# Mutating a minibinder against a PTS sugar transporter subunit IIA

The target is subunit IIA of a PTS sugar transporter from Hyphomicrobiales, or possibly one domain of that protein.

Target sequence: MALSELLSLGRVLIDVPDCKRREVINLLAECFAADLGGEPPGYAEPLLEREKLGSTAIGKGIALPHGKMAALKRPAAAVAVLKQKCKFPTPDNVDVDIVIAFLSPDGPPQDVARIGDIVRELRDGNVVDAFRSAETPEQLIQALQGTGTRPGR

Starting minibinder, 80 residues: NEADREMEEIAKIFERLKNAKNWDEFERLYNALMKAIKNFREEDDEITEEFREEARELASIAKILFLDWMLAERKKKRKQ

Folding the sequences together gives this model.
Amino acid sequence: MALSELLSLGRVLIDVPDCKRREVINLLAECFAADLGGEPPGYAEPLLEREKLGSTAIGKGIALPHGKMAALKRPAAAVAVLKQKCKFPTPDNVDVDIVIAFLSPDGPPQDVARIGDIVRELRDGNVVDAFRSAETPEQLIQALQGTGTRPGR
Amino acid sequence: NEADREMEEIAKIFERLKNAKNWDEFERLYNALMKAIKNFREEDDEITEEFREEARELASIAKILFLDWMLAERKKKRKQ
Repeated sequence: MALSELLSLGRVLIDVPDCKRREVINLLAECFAADLGGEPPGYAEPLLEREKLGSTAIGKGIALPHGKMAALKRPAAAVAVLKQKCKFPTPDNVDVDIVIAFLSPDGPPQDVARIGDIVRELRDGNVVDAFRSAETPEQLIQALQGTGTRPGR
Repeated sequence: NEADREMEEIAKIFERLKNAKNWDEFERLYNALMKAIKNFREEDDEITEEFREEARELASIAKILFLDWMLAERKKKRKQ
């Protein structure tokens, strides 16, 4: 399932103002709740609990907070593009400006391994550049759909 | 061409890692992946920066997934 299929317009935040790591995750939880129902803490808690065990930043300004949520009927994602970079513990000392939260229904650990597929979609530098220059949620989602060619790996 | 083959093998191990069915399989594939990435980066010479960056990225993801598996294993032991 492609990242664009995990997103909705209501779960894409552009030009998020200066926020700390916990605040970004809470904002994304609000998007999940507003779009999918329920309350923001139900979405934030699994993301924050996982982040406490160890940073989900992968370098190049990208972090992938993730977790499991039993009430969720299918996998879902939310994206924040930050106006100012946010500090996460990182492998490359590059602060984060793209946060992609991923939540899976309750299940085995391989269900969250989908974050690996998300990262592969972003490996094309044009996609990340498009995220950073997007002025609307539509532009961000279109960048995922308009770059159907990836390195053959 | 050897660097291409090595990077393809690293990617193949990573795909298997994502689909591991249990902790023993995940741990075995994780160790194989990290060893392959270490040997790849240390052999140097004709490896492009793009390949090094991809290997670093795969290692970062694998370390993230390792914590996910450890959490699941600890929860399973607590229920026993």

The site on the target combined a helix running from about Pro109 to Arg123 with a neighbouring surface formed by Arg50, Leu53, His66 and the loop from Ser55 to Ile62. The binder laid its third helix across this site, with its first helix alongside the target's helix. Every structure and binding outcome here was computed, and none was measured.

Each design was made from the best one so far, called the reference, and compared with it. Mutations always refer to the binder.

## 1. W69L

The W69L variant's affinity was estimated to be far lower than that of the reference, the starting binder. Trp69, on the third helix, had rested against the target's Pro109, and with leucine there the complex could not be modelled with confidence. Aromatic rings stack well on proline, and the smaller leucine probably could not replace that broad face. Trp69 was kept.

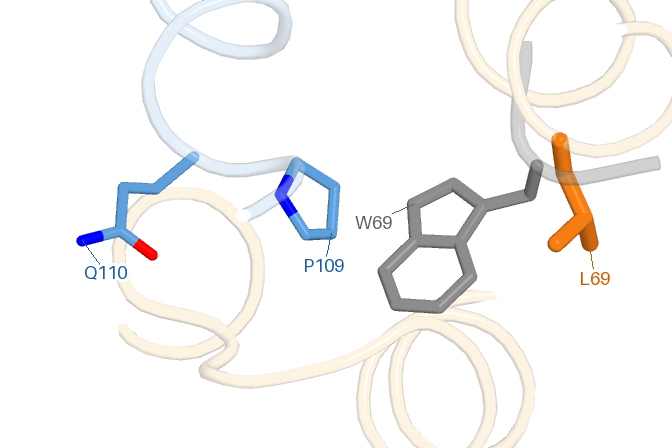
W69L near the target's Pro109 and Gln110, with the old side chain in gray, the new one in orange and target residues in blue. These views use one predicted model apiece and draw its polar contacts as dashes; some don't hold up in repeat predictions, and the text doesn't count them.

## 2. A20D and E57D

Together, A20D and E57D were predicted to strongly disfavor binding. Ala20, in a binder loop, had only grazed the target's Gln110, while Glu57, on the third helix, had packed against Val119 and formed a salt bridge with Arg123. No reliable pose emerged for the mutant. Aspartate keeps glutamate's charge but has less reach, which may have mattered at 57, though the loop mutation could equally have been responsible. Both were dropped.

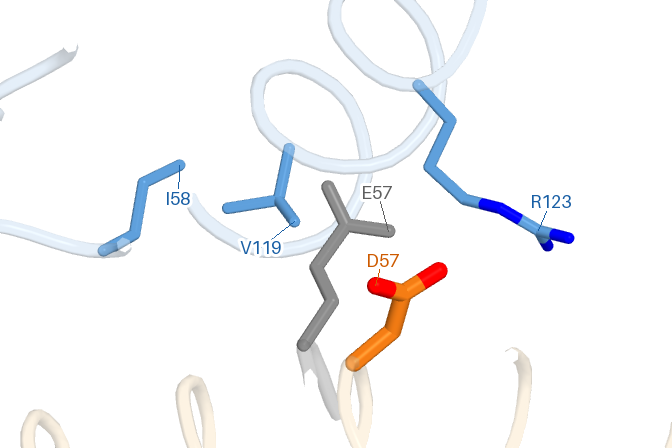
E57D with the target's Ile58, Val119 and Arg123.

## 3. E54K and L58Y

With E54K and L58Y engineered in, the binder was expected to be an essentially unchanged partner for the target. Both positions lie on the third helix. Glu54 had formed a salt bridge with the target's Arg123, whereas Lys54 found no stable contact, and Tyr58 merely brushed Arg123, as leucine had. Tolerance of a charge reversal suggested that this salt bridge contributed little. The reference stood.

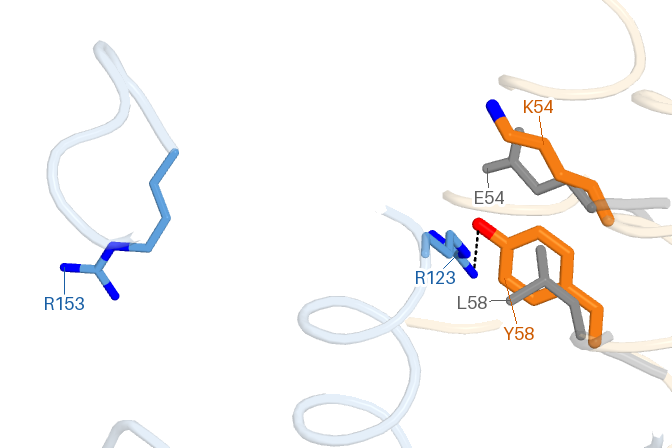
E54K and L58Y with the target's Arg123 and Arg153.

## 4. E15N and L65I

On taking E15N and L65I, the binder was predicted to engage the target much less well. On the first helix, Asn15 gave up Glu15's salt bridge to the target's Arg120. On the third, Ile65 touched Val112 in place of Leu65's partners, Ala113 and Ile115. The binder's Phe14 and Ile61 also left Gly116, and Ser60 left the target's Ile58. This wider loss of packing may explain the result, but it could not be assigned to either mutation, and neither was kept.

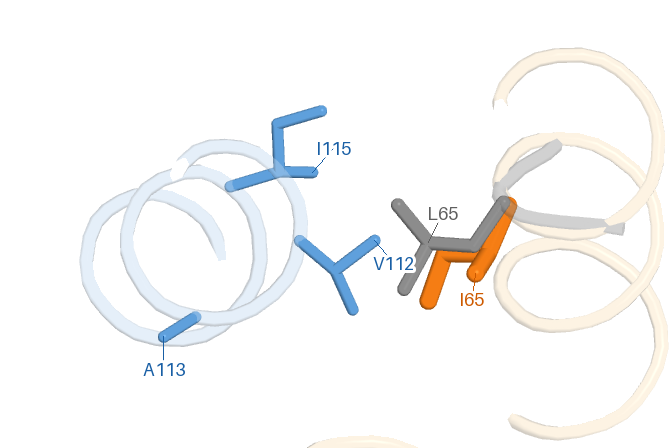
L65I with the target's Val112, Ala113 and Ile115.

## 5. A20N

Estimated affinity for the A20N variant fell far below that of the reference. The loop residue hardly met the target in either form, grazing Gln110 as alanine and Pro109 as asparagine. Yet the pose shifted: the binder's Lys21 reached Pro109 and Glu57 paired with Lys60, while Phe14 left Gly116 and Glu57 left Val119. The contacts at 20 did not explain so large an effect, and a change in the loop's preferred shape is one possibility. Ala20 stayed.

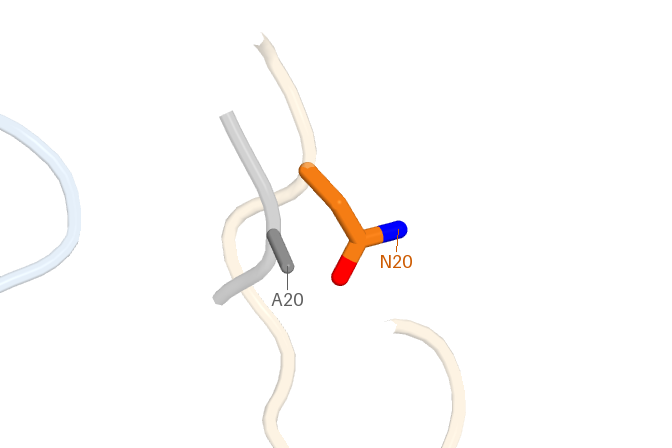
A20N, with no target residue close enough to be drawn.

## 6. F14L and E54W

In the models, F14L with E54W weighed heavily against binding. Phe14, on the first helix, had covered the target's Gly116, and Glu54 had paired with Arg123; the mutant could not be placed with confidence. Glycine leaves an open patch on a helix that suits a flat ring, so leucine may have covered it poorly. Position 54 had already tolerated losing its salt bridge, but tryptophan's bulk there could also have been the cause. The pair was discarded.

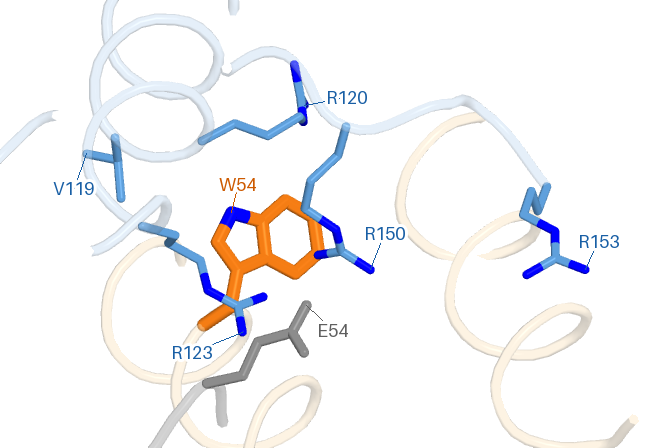
E54W with the target's Val119, Arg120, Arg123, Arg150 and Arg153.

## 7. I61Q

I61Q was predicted to make the binder a looser partner. Ile61, in the middle of the third helix, had packed on the target's Gly116 and Val119. Glutamine kept Val119, touched Ile58 and hydrogen-bonded to Arg123, but the pose moved, parting the binder's Phe14 from Gly116 and Lys18 from Ala113. A long, flexible side chain probably fitted this spot less well than a compact, branched one, despite the new hydrogen bond. The reference was unchanged.

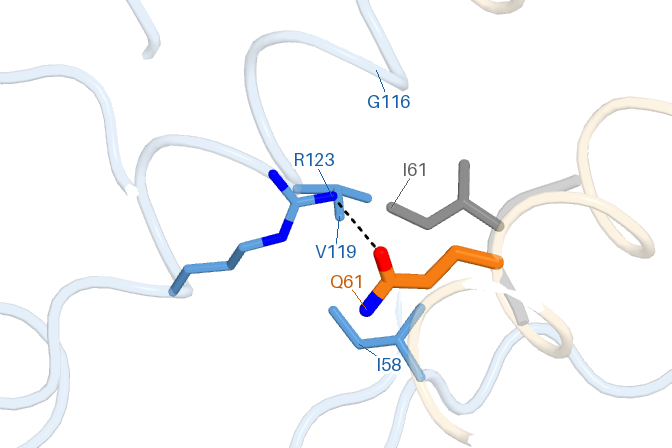
I61Q with the target's Ile58, Gly116, Val119 and Arg123.

## 8. E15A and L58R

With E15A and L58R, the binder's engagement with the target was expected to be preserved. Neither new side chain made a lasting contact, so the salt bridge from Glu15 to the target's Arg120 was gone. In a shifted pose, the binder's Arg56 met Pro91 and Asp92, while Lys18 lost Ala113 and Asp117. Gains may have offset losses, and the Glu15 salt bridge appeared dispensable. Neither mutation was carried forward.

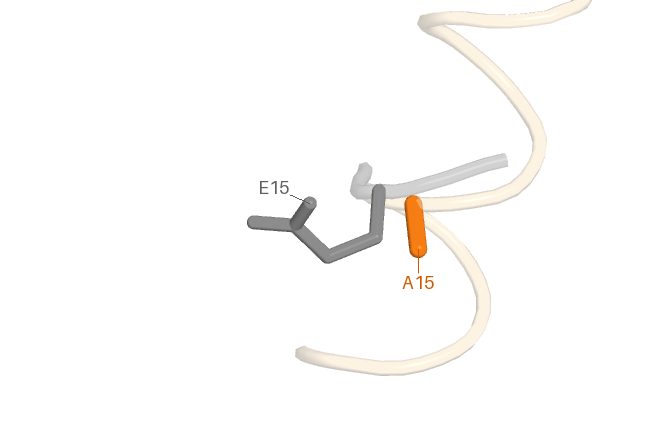
E15A, with the old binder laid onto the new pose and no target residue close enough to be drawn.

## 9. K18T

The K18T variant's affinity was estimated to be higher than that of the reference. Lys18, on the first helix, had packed on the target's Ala113 and paired with Asp117, but its positive charge also lay near Arg120. Threonine instead packed on Gly116 and hydrogen-bonded to Arg120. As the pose adjusted, the binder's Phe14 moved from Gly116 to Val119, and Glu57 replaced Glu53 as the salt-bridge partner of Lys60.

A short, neutral side chain probably suited this spot because it could sit close to the glycine and turn a repulsion from Arg120 into a hydrogen bond. This design became the reference.

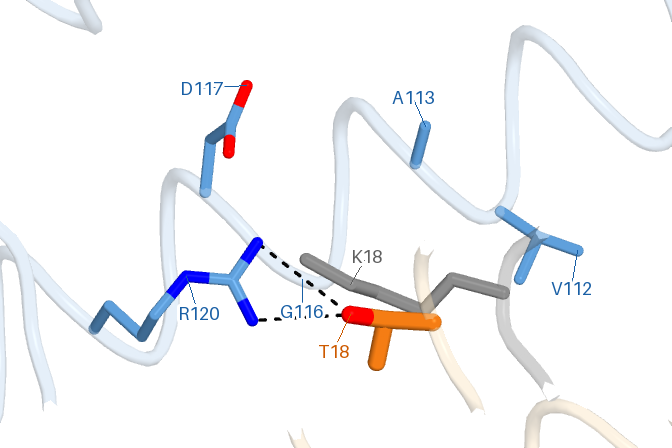
K18T with the target's Val112, Ala113, Gly116, Asp117 and Arg120.

## 10. Y30F

Y30F, on the second helix, was predicted to disfavor binding sharply. Neither tyrosine nor phenylalanine made a steady contact with the target, and the only change noted was that the binder's Glu57 no longer lay near the like-charged Asp92. The contacts therefore offered no explanation, although the hydroxyl may have helped organize the binder itself. Tyr30 was retained.

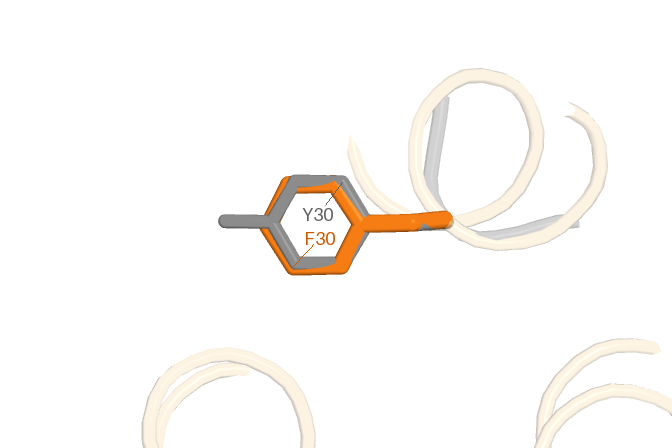
Y30F, with no target residue close enough to be drawn.

## 11. K12D

The target was expected to find the K12D variant much the same partner as the reference. This first-helix position had no persistent target contact as lysine or aspartate, which probably explains why reversing its charge mattered so little. The mutation was not adopted.

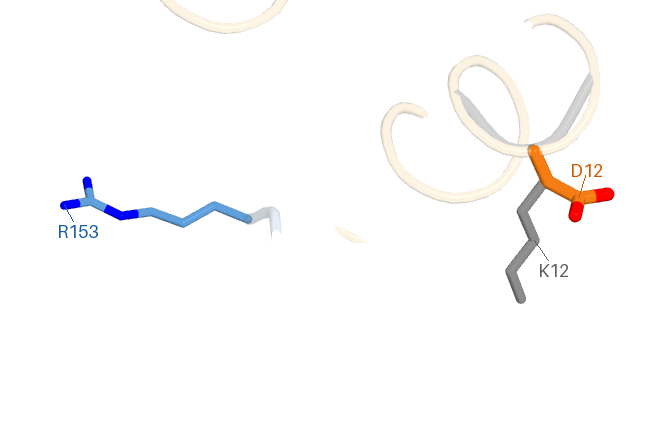
K12D with the target's Arg153.

## 12. R56I

With R56I, the binder's modelled engagement was impaired. Arg56, on the third helix, had no steady partner in the reference, and isoleucine gained packing on the target's Pro91. However, the pose shifted: the binder's Glu53 regained Lys60, but Thr18 lost both Gly116 and its hydrogen bond to Arg120, and Phe14 lost Val119. The new hydrophobic contact seemed to come at the expense of the first helix's hold. Arg56 stayed.

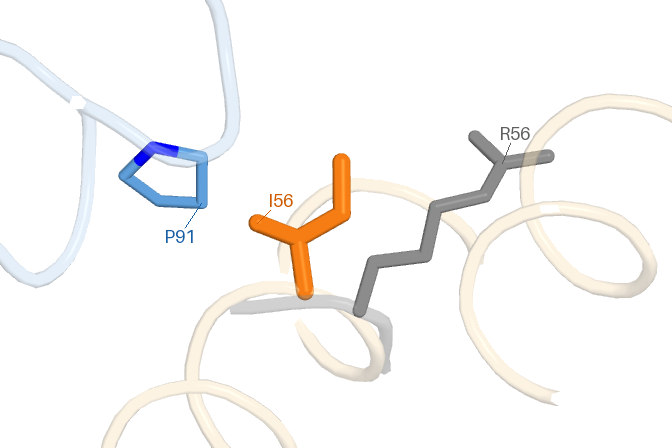
R56I with the target's Pro91.

## 13. A11W and T18W

The affinity estimated for the A11W and T18W variant was much lower than the reference's. Both tryptophans reached the target from the first helix, Trp11 lying against Arg123 and Trp18 against Gly116 and Arg120. But Thr18's hydrogen bond was gone, and the binder's Phe14 came off Val119. The large rings may have propped the helices apart, though their separate effects were unknown. Both were rejected.

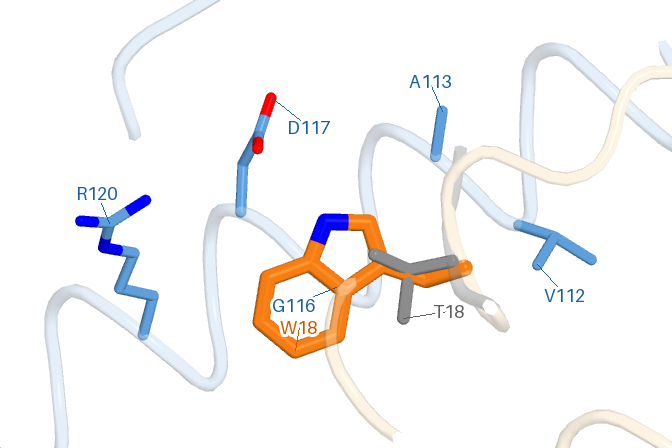
T18W with the target's Val112, Ala113, Gly116, Asp117 and Arg120.

## 14. S60A

S60A, on the third helix, had a neutral influence on predicted binding. Alanine packed on the target's Pro91 just as serine had, suggesting that the hydroxyl was unnecessary. The binder's Trp69 lost its contact with Val112 at little apparent cost. The reference kept Ser60.

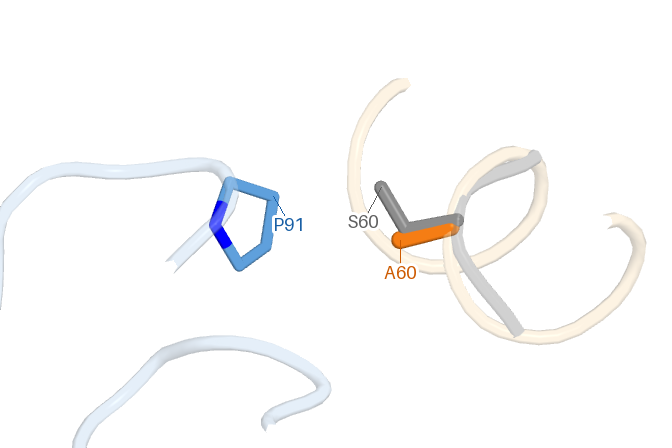
S60A with the target's Pro91.

## 15. K12L and L65I

K12L and L65I together were expected to leave the binder about as tight a partner as before. Leu12 stayed clear of the target, and Ile65 kept Leu65's packing on Val112 and Ile115, although the binder's Trp69 again lost Val112. This hydrophobic patch seemed to accept either isomer here, so the predicted drop in design 4 may have reflected Asn15 or the earlier pose. Neither mutation was kept.

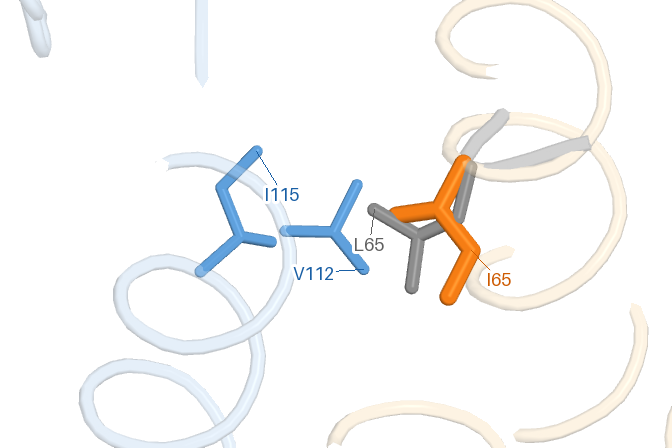
L65I with the target's Val112 and Ile115.

## 16. E54D

If the binder took on E54D, its engagement was predicted to be preserved. The shorter aspartate lost the salt bridge and only skimmed the target's Arg123, while the binder's Leu58 came to pack against that arginine. As in design 3, the salt bridge seemed to count for little. The reference did not change.

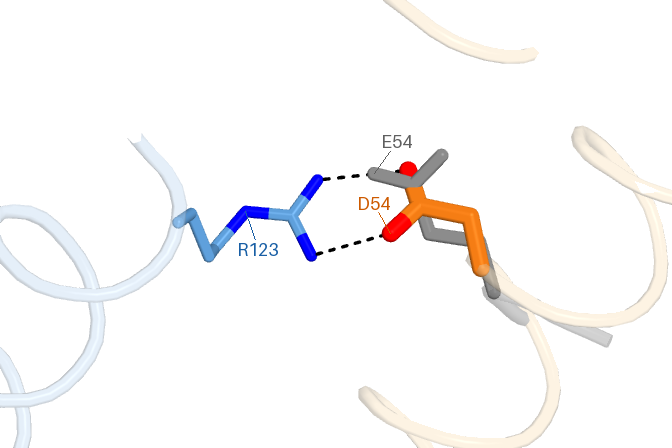
E54D with the target's Arg123.

## 17. E54D and I61T

The variant with E54D and I61T had a higher estimated affinity than the reference. Asp54 now formed a salt bridge with the target's Lys60 in place of Glu54's with Arg123. Thr61 kept Ile61's contact with Val119 but gave up Ile58. The binder's Phe14 gained Gly116 and Arg120, and Glu15 also packed on Arg120, while Leu67 lost Arg50 and Glu57 moved away from the like-charged Asp92.

Since E54D alone had been neutral, the gain pointed to I61T or to the combination; I61T was never tried alone. Threonine is branched like isoleucine but smaller, and may have let the first helix settle closer. Both mutations were kept.

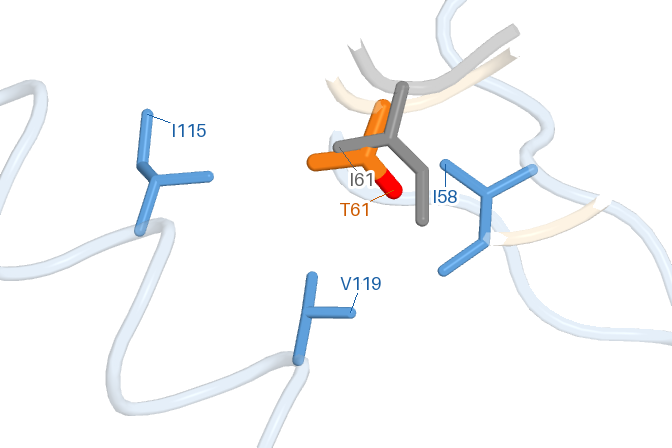
I61T with the target's Ile58, Ile115 and Val119.

## What the target wants

Design 17, carrying K18T, E54D and I61T, was the best overall. Its interface was modelled confidently, and it was predicted to bind far better than the starting binder.

Final sequence: NEADREMEEIAKIFERLTNAKNWDEFERLYNALMKAIKNFREEDDEITEEFREDARELASTAKILFLDWMLAERKKKRKQ

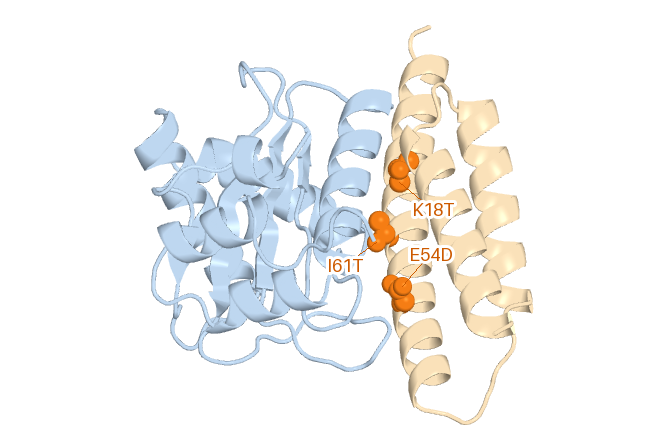
The final complex, with the target in pale blue, the binder in pale orange and the side chains that differ from the start as orange spheres.

The predictions favor close packing along the target's helix. That means a large aromatic at binder position 69 for Pro108, Pro109 and Val112, and a branched hydrophobe at 65 for Val112 and Ile115. Around Gly116, Val119 and Arg120, they favor Phe14 flanked by compact residues: threonine at 18 for its hydrogen bond to Arg120, and threonine at 61, at least alongside Asp54.

Across the rest of the site, the best model placed acidic residues at 54 and 57 against the target's Lys60, and a small one at 60 against Pro91. The binder's Asp68 bonded to Arg50 and His66, and the backbone of Ile64 to Arg50, but neither position was varied. Binder positions 12 and 58 appeared permissive, and the salt bridges from Glu15 and Glu54 appeared optional.

The predictions argue against leucine at 69, glutamine at 61, isoleucine at 56 and paired tryptophans at 11 and 18, even where these add contacts. They also favor keeping Ala20 and Tyr30, which hardly touched the target or missed it entirely, yet proved costly to replace in the models.